# A nanobody against a Povalibacter repeat protein

A methionine stands at the centre of this site, in a loop rich in glycine and threonine, with a phenylalanine and two arginines on a nearby strand. The target is a putative repeat protein of the TIGR01451 family from Povalibacter, possibly a single domain of it, and the binder is a nanobody. All structures and binding effects here were computed, not measured, and may be mistaken.

Target: MKSRATSDERRAVSQKGLMAAVTLGLCLSASARAQNCIELTTTAESEQQYVNEQGKKATRLVPLDKPVPGSEVVWTITAKNTCAKAVEHVVIANPVPEHMTYVASSAMGTGTDITYSVDGKEFKAAAALTSTHDGAVQPAKPDEYRAVRWSYAASFAPGSTAFVRYRARVD

Starting nanobody: QVQLQESGGGLVQPGGSLRLSCAASGSTLSSYDMGWYRQAPGKQRELVAAIDTDGNTFYADSVKGRFTISRDNAKNTVYLQMNSLKPEDTAVYYCTANNSDESPSYWGQGTQVTVSS

Structure prediction before any mutation:
């Protein structure tokens, strides 16, 4: 288990929110990242290639099935405003799960500003993020990222929904 | 820097269709996630549709089955096909682009869509 007790969307949350195979807990620390009435749902999926009706290669997301080292997992966090009022300054933060490595340039969040952290504490845009090796400060590499944060520029109207994504590879 | 320009808005009767275009300049869109937001009078801006660099899409519940987002990287353009339009779809529609390595996100100036008899 690594169930996210505070981040579980225990009501109508689908079974996809329970990621047993990695078992380390796909916990979203939702309490500080969302208002009480901002509903977060997390899903784990993989990218499947297929040939469409025009005979061309295409991709789609399908439920994650039996990940192994080297598997790339697509994490989607969907946010829904169930409040009666618009909510401003919505921030979603998600740690990269233990035993997974962030896939470079994979974070997505239309209408958001995306920042990263190497220690889970300080967040900066990728171009400004640094890490220290043997006393020397240098640009952080994407495989050092331990958290991703999305900050919405627009407020959330009541009943509206948005989503963010990133990819991580199983170590 | 990326500049985004929306077009294709206008006045349409309920049940009608419109196709919005978002043309980009200053950089190629192939490395950007693209989306459409809308803002109705007196309301907050809300996400309508998004498409990532691999072509995976997302739609707000209110538009699923009626709207289709697509991208044409060769033309450096993103589209929003809007079918079965309702008066509730009346809004200014904004195109947005973001890249995981750049901040802040880019926004267009918007195009007006009015659905009225």
């Amino acid at each position: 288990m690594k169930s996210r007790a505070t981040s579980d969307e225990r009501r109508a949350v689908s079974q996809k929110g329970l990621m047993a195979a990695v078992t380390l807990g796909l916990c979203l620390s939702a309490s500080a990242r969302a208002q009480n009435c901002i509903e977060l749902t997390t899903t784990a999926e993989s990218e499947q290639q297929y040939v469409n009706e025009q005979g061309k290669k295409a991709t789609r997301l399908v439920p994650l099935d039996k990940p192994v080292p080297g598997s790339e997992v697509v994490w989607t966090i969907t946010a829904k405003n169930t409040c009666a009022k618009a909510v401003e300054h919505v921030v979603i933060a998600n740690p990269v799960p233990e035993h997974m490595t962030y896939v470079a340039s994979s974070a997505m969040g239309t209408g958001t500003d995306i920042t990263y952290s190497v220690d889970g504490k300080e967040f900066k845009a990728a171009a400004a993020l640094t890490s220290t090796h043997d006393g020397a400060v240098q640009p952080a590499k994407p495989d050092e990222y331990r958290a991703v944060r999305w900050s919405y520029a627009a407020s959330f109207a009541p009943g509206s929904t948005a989503f963010v994504r990133y990819r991580a590879r199983v170590d | 820097q990326v500049q985004l320009q929306e077009s294709g808005g206008g006045l349409v009767q309920p049940g009608g269709s419109l196709r919005l275009s978002c043309a980009a300049s200053g950089s190629t869109l192939s490395s950007y996630d693209m989306g459409w937001y809308r803002q109705a009078p007196g309301k907050q801006r809300e996400l309508v549709a998004a498409i990532d660099t691999d072509g995976n899409t997302f739609y707000a519940d209110s538009v699923k089955g009626r709207f289709t987002i697509s991208r044409d990287n060769a033309k450096n353009t993103v589209y929003l096909q809007m079918n079965s339009l309702k008066p509730e779809d009346t809004a200014v529609y904004y195109c947005t682009a973001n890249n995981s390595d750049e901040s802040p996100s880019y926004w267009g100036q918007g195009t007006q869509v009015t659905v009225s008899s």

Numbering is sequential along each chain, with no antibody scheme. Each mutant was built on the template, the best design at that point, and compared with it.

## The central loop and its surroundings

With T53D and N98Q in place, predicted binding rose. Position 53, in CDR2, made no lasting contact as either residue. In CDR3, N98 had only grazed the target, whereas Q98 hydrogen-bonded to the backbone of target G109, T110 and T112 and packed against I114. Glutamine's extra methylene plausibly brought the amide within reach of the loop, although neither edit was tested alone. Both were carried forward.

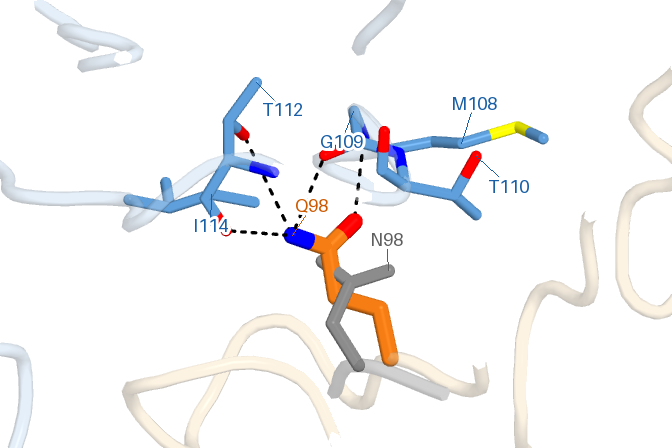
N98Q beside target M108, G109, T110, T112 and I114, with the old side chain gray, the new one orange and target residues blue. Dashes in these pictures mark polar contacts in a single prediction; the discussion ignores those that don't recur across predictions.

The predicted affinity conferred by D52E trailed that of the template. Either acid at this CDR2 position lay against target M108 and paired with R165 and R167, so the longer chain added nothing. Elsewhere, binder N56 lost target L61, binder F58 lost target T161, and the salt bridge from binder D61 to target K80 disappeared.

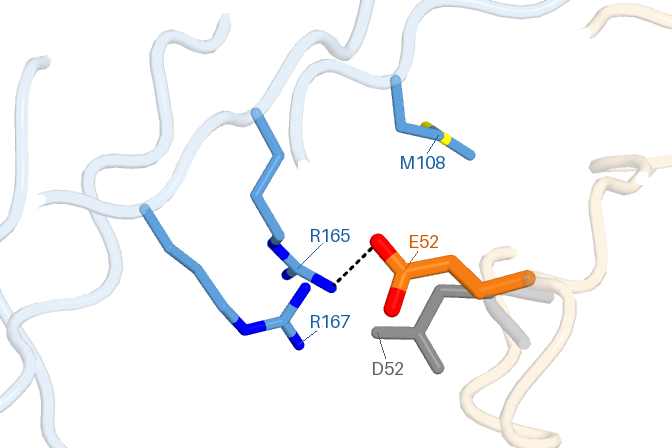
D52E with target M108, R165 and R167.

The D33T mutant looked like a worse binder in the model. This CDR1 residue kept its contact with target M108 and, as threonine, also touched T110. The extra packing brought no net benefit, and the D61 salt bridge was again absent.

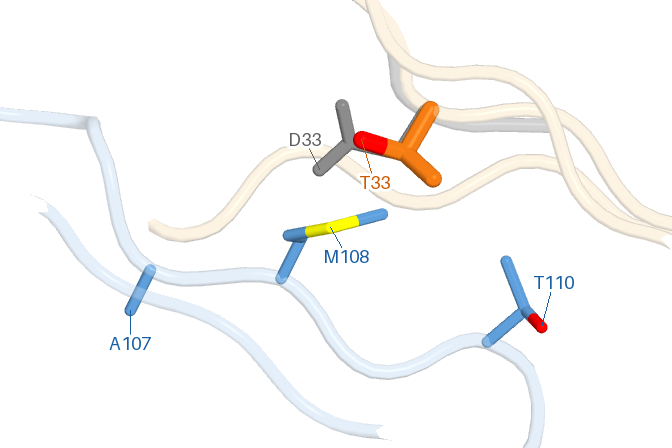
D33T with target A107, M108 and T110.

## CDR3 along target residues 105 to 116

Combining A50V and S100K gave a predicted loss of affinity. V50, in CDR2, rested on target M108 and F163, which alanine had hardly reached. In CDR3, S100 had hydrogen-bonded to the backbone of target S105, packed on A107 and used its own backbone to bond to Y116. Lysine merely lay against S105 and S106, and the lost bonds may have outweighed the valine's packing.

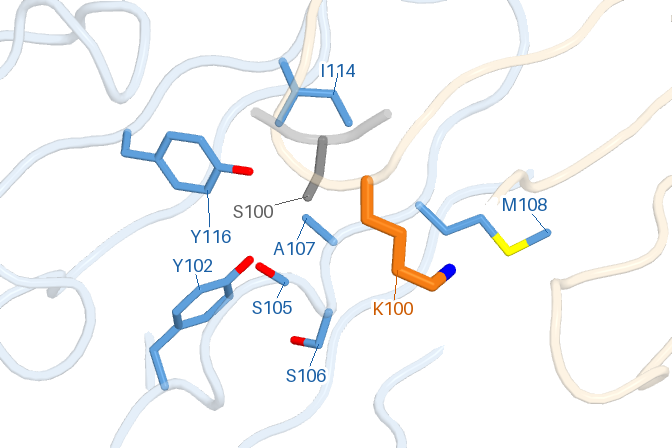
S100K near target S105, S106, A107 and Y116.

Together, S100L and S103G were predicted to leave the nanobody a much poorer binder. Leucine, with no hydroxyl to offer, replaced the serine's bonds with simple packing on target S105. G103, also in CDR3, formed a main-chain hydrogen bond with target I114, which S103 had only brushed.

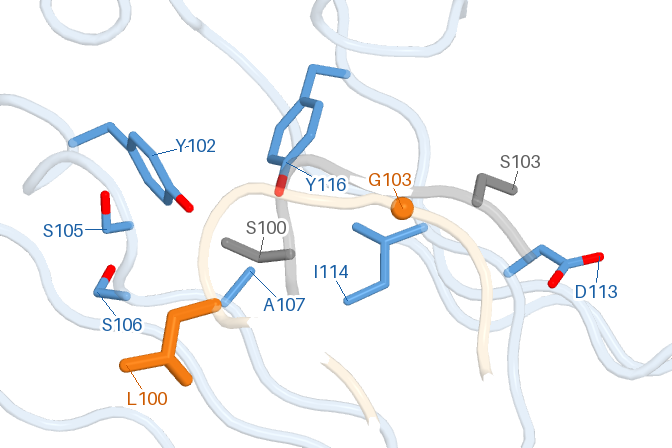
S100L and S103G with target S105, A107, D113, I114 and Y116.

With D54H and S100R, predicted binding stayed about level. In CDR2, D54 had paired with target R167 but sat close to the like-charged E47. Histidine gave up that salt bridge and hydrogen-bonded to E47. R100 kept the bond to the backbone of target S105 but lost A107 and Y116. Gains and losses may have cancelled, and the template was retained.

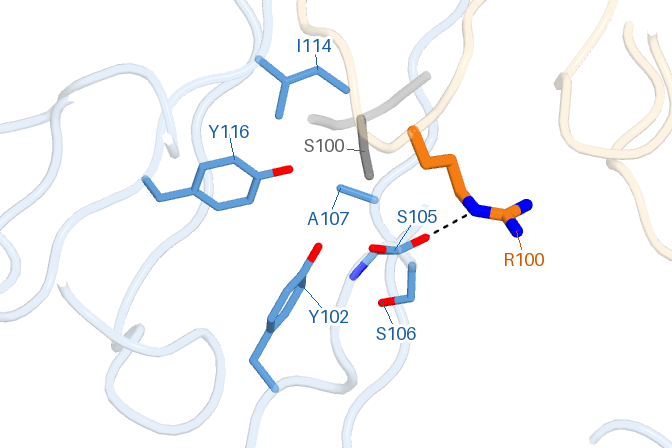
S100R with target S105, S106, A107 and Y116.

The computed affinity conferred by S103G alone exceeded that of the template. The main-chain bond to target I114 reappeared, and binder S105 gained another with target T112, along with packing on G111. Glycine's conformational freedom probably let CDR3 lie backbone to backbone with the target. This also pointed to leucine as the liability in the earlier pair. S103G joined T53D and N98Q in the template.

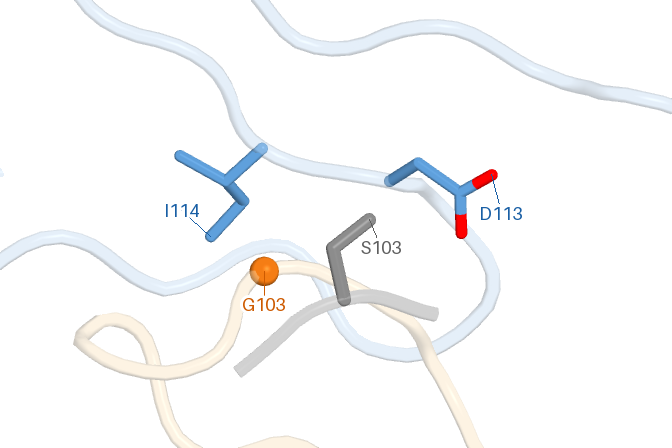
S103G beside target D113 and I114.

## CDR2, CDR1 and the strand bearing F163

The mutant with D52E and F58D looked like a weaker binder in the prediction. F58, in CDR2, had packed on target T161 and F163. Aspartate touched only F163 of the two and paired with R165, as did E52, which remained on M108. The salt bridges apparently could not replace an aromatic ring, perhaps because exposed ion pairs must compete with water.

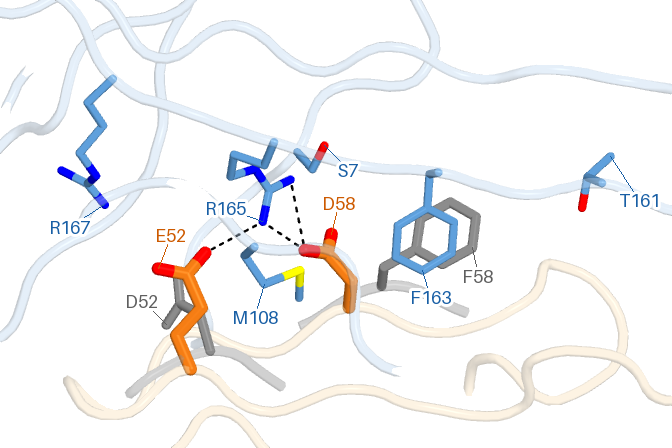
D52E and F58D with target M108, T161, F163, R165 and R167.

D52E alone, on this newer template, gave roughly the same predicted affinity. Here D52 had only packed on target M108. Glutamate added salt bridges to R165 and R167, while the D61 bridge was lost. The tie suggested that F58D had caused most of the preceding loss, and D52 stayed.

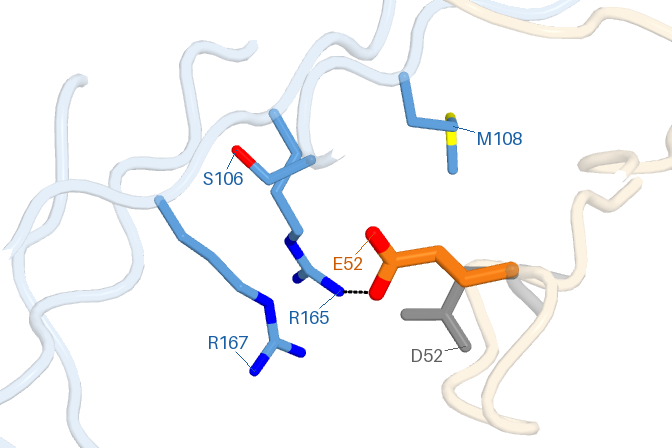
D52E with target S106, M108, R165 and R167.

Pairing D33T with F58D was predicted to make a far poorer binder. T33 again added target T110 to its M108 contact, and D58 again traded T161 for a bridge to R165. Binder L47 and T96 gained contacts and D61 lost its bridge. Both edits had appeared in weaker mutants, so both may have contributed.

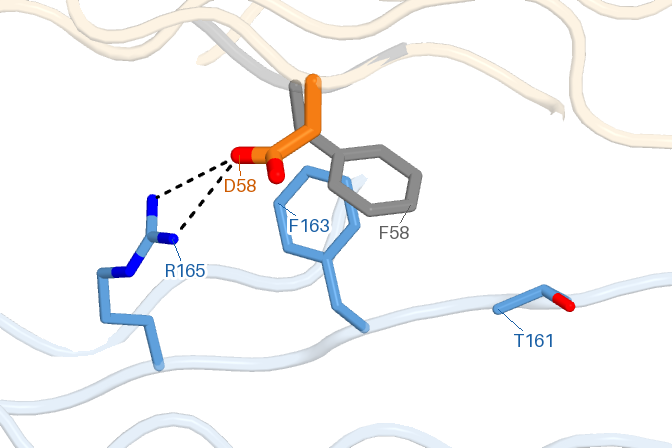
F58D with target T161, F163 and R165.

With F58K in place, predicted binding fell sharply. Lysine held no stable contact where the ring had met target T161 and F163. The nanobody shifted, and binder D52 came off target M108. Since neither charge had served at 58, losing the ring was the likely common cause, perhaps aggravated here by repulsion from the target's arginines.

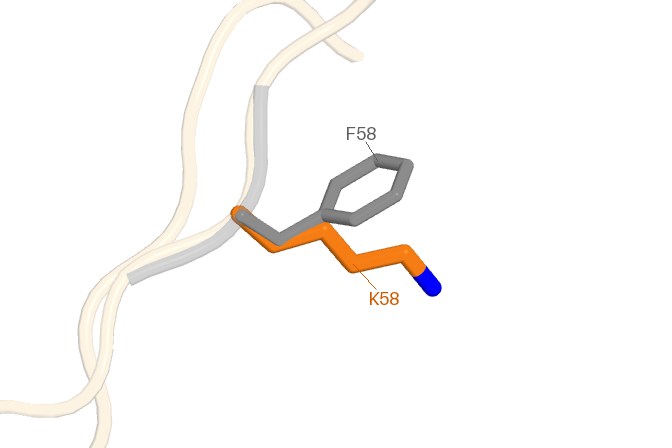
F58K, with the old binder laid onto the new pose and no target residue close enough to draw.

## Around target residues 108 to 116

The predicted affinity conferred by T96Y and S105D, both in CDR3, lagged far behind the template's. Binder T96 had packed on target T110, and binder S105 had hydrogen-bonded along G111, T112 and D113. The mutant could not be placed with confidence, so its contacts were unknown. A bulky ring against the loop or an acid near D113 could each have been responsible.

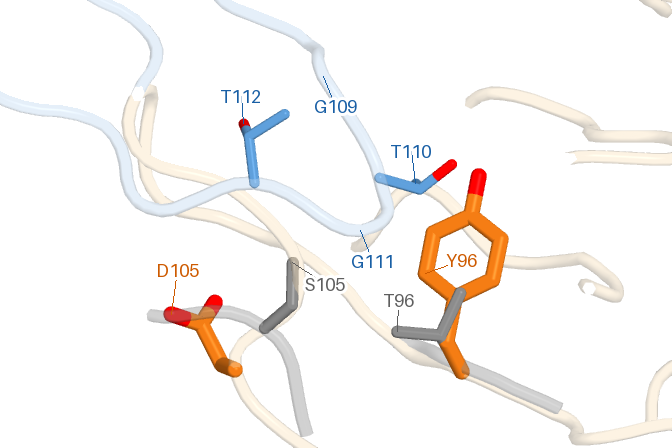
T96Y and S105D laid onto the earlier design's pose, with target G109, T110, G111 and T112.

The mutant carrying G103N and P104L was modelled as a worse binder. N103 kept the main-chain bond to target I114 and reached A125, while L104 packed on D113, which proline had scarcely met. However, binder S105 lost its main-chain bond to target T112. Replacing both glycine and proline may have altered how CDR3 lay.

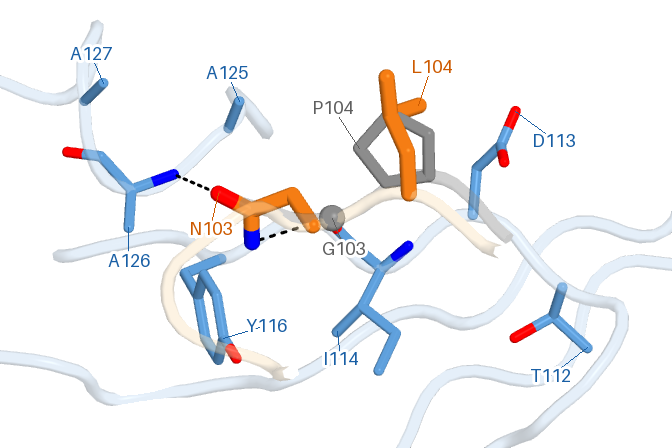
G103N and P104L with target T112, D113, I114 and A125.

D33P produced a large predicted loss of affinity. Proline still touched target M108, but the main-chain bonds from binder G103 to target I114 and from binder S105 to target T112 both vanished. Proline restricts the backbone and has no amide hydrogen, so a distortion in CDR1 may have spread to CDR3.

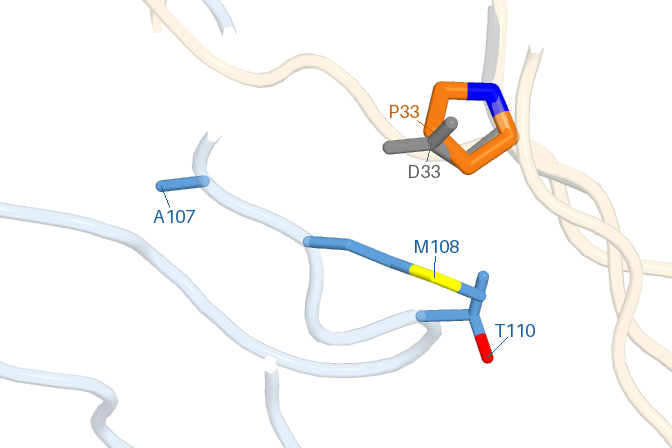
D33P with target A107, M108 and T110.

D33T with P104L was predicted to leave binding essentially unchanged. T33 added target T110, L104 added D113, and binder T96 gained a hydrogen bond to T110. Against that, the D61 bridge and the main-chain pairing with target T112 were lost. The contacts did not clearly explain why D33T was tolerated here, and neither edit was kept.

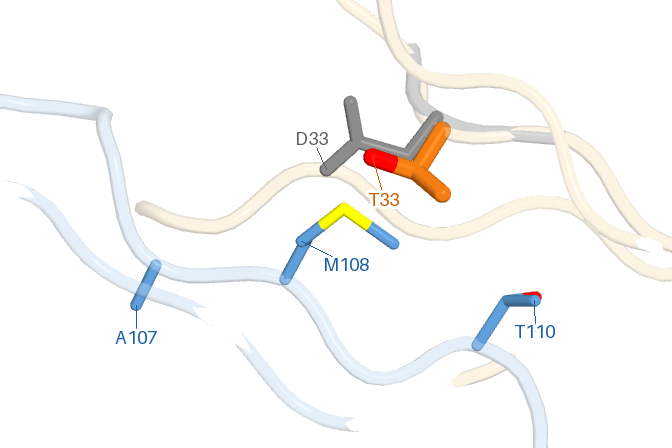
D33T near target A107, M108 and T110.

With S100E in place, predicted binding dropped steeply. Glutamate only packed on target S105, forfeiting the serine's hydrogen bonds and its contact with A107, and binder S105 again lost its main-chain pairing with target T112. Every longer residue tried at 100 had lost A107 and Y116, suggesting that this spot suited a small polar side chain.

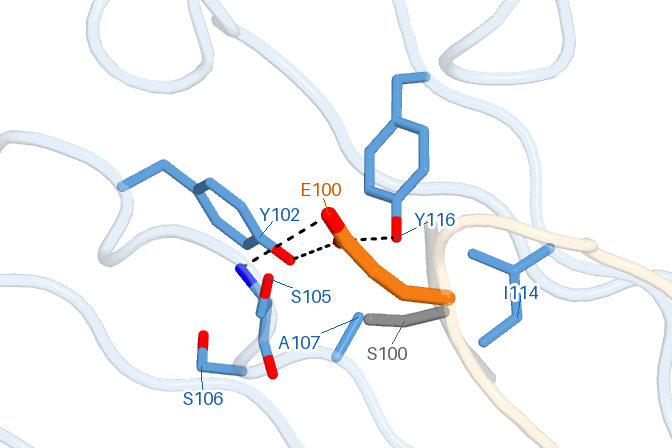
S100E with target S105, S106, A107 and Y116.

## The patch at T161 and F163

The predicted affinity conferred by F58Y about equalled that of the template. Tyrosine stayed on target F163, though the T161 contact and the D61 bridge were lost. Neither therefore seemed essential, and the aromatic contact with F163 looked like the main contribution of position 58. Phenylalanine was retained.

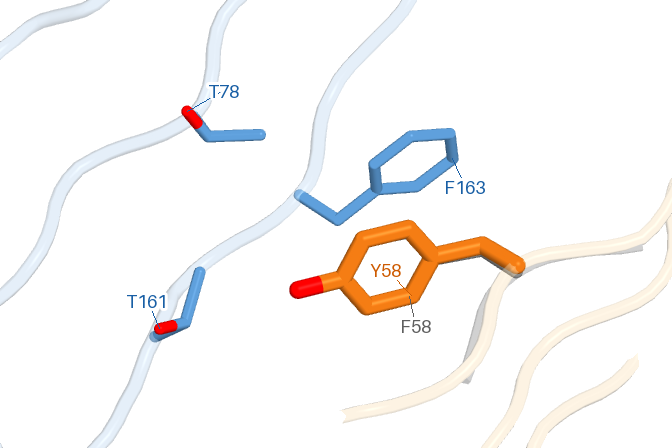
F58Y with target T78, T161 and F163.

## What the target wants

The best design carried T53D, N98Q and S103G. It was predicted to bind far better than the starting nanobody, with a confidently modelled interface.

Final nanobody: QVQLQESGGGLVQPGGSLRLSCAASGSTLSSYDMGWYRQAPGKQRELVAAIDDDGNTFYADSVKGRFTISRDNAKNTVYLQMNSLKPEDTAVYYCTAQNSDEGPSYWGQGTQVTVSS

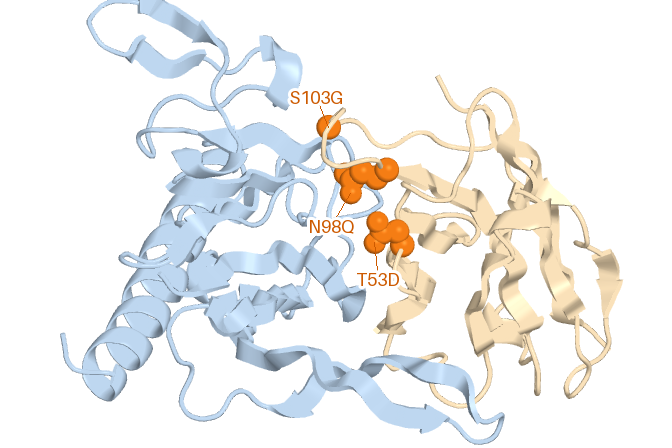
The final complex, with the target pale blue, the binder pale orange and side chains that differ from the start as orange spheres.

The predictions favored a CDR3 that hydrogen-bonds closely to the target's backbone. That meant glutamine at 98 reaching into the loop from G109 to T112, a small serine at 100, and glycine at 103 pairing with I114. Binder T96 and S105, with framework Y37 and W107, completed the contact around target T110 and G111. Outside CDR3, the models favored an aromatic ring at 58 against target F163, while aspartates at 33 and 52, both on target M108, were never bettered.

The predictions argued against a charge at 58, proline at 33, most longer side chains at 100, and T96Y combined with S105D. Extra salt bridges to the target's arginines brought no predicted gain, whereas both improved designs added hydrogen bonds to its main chain.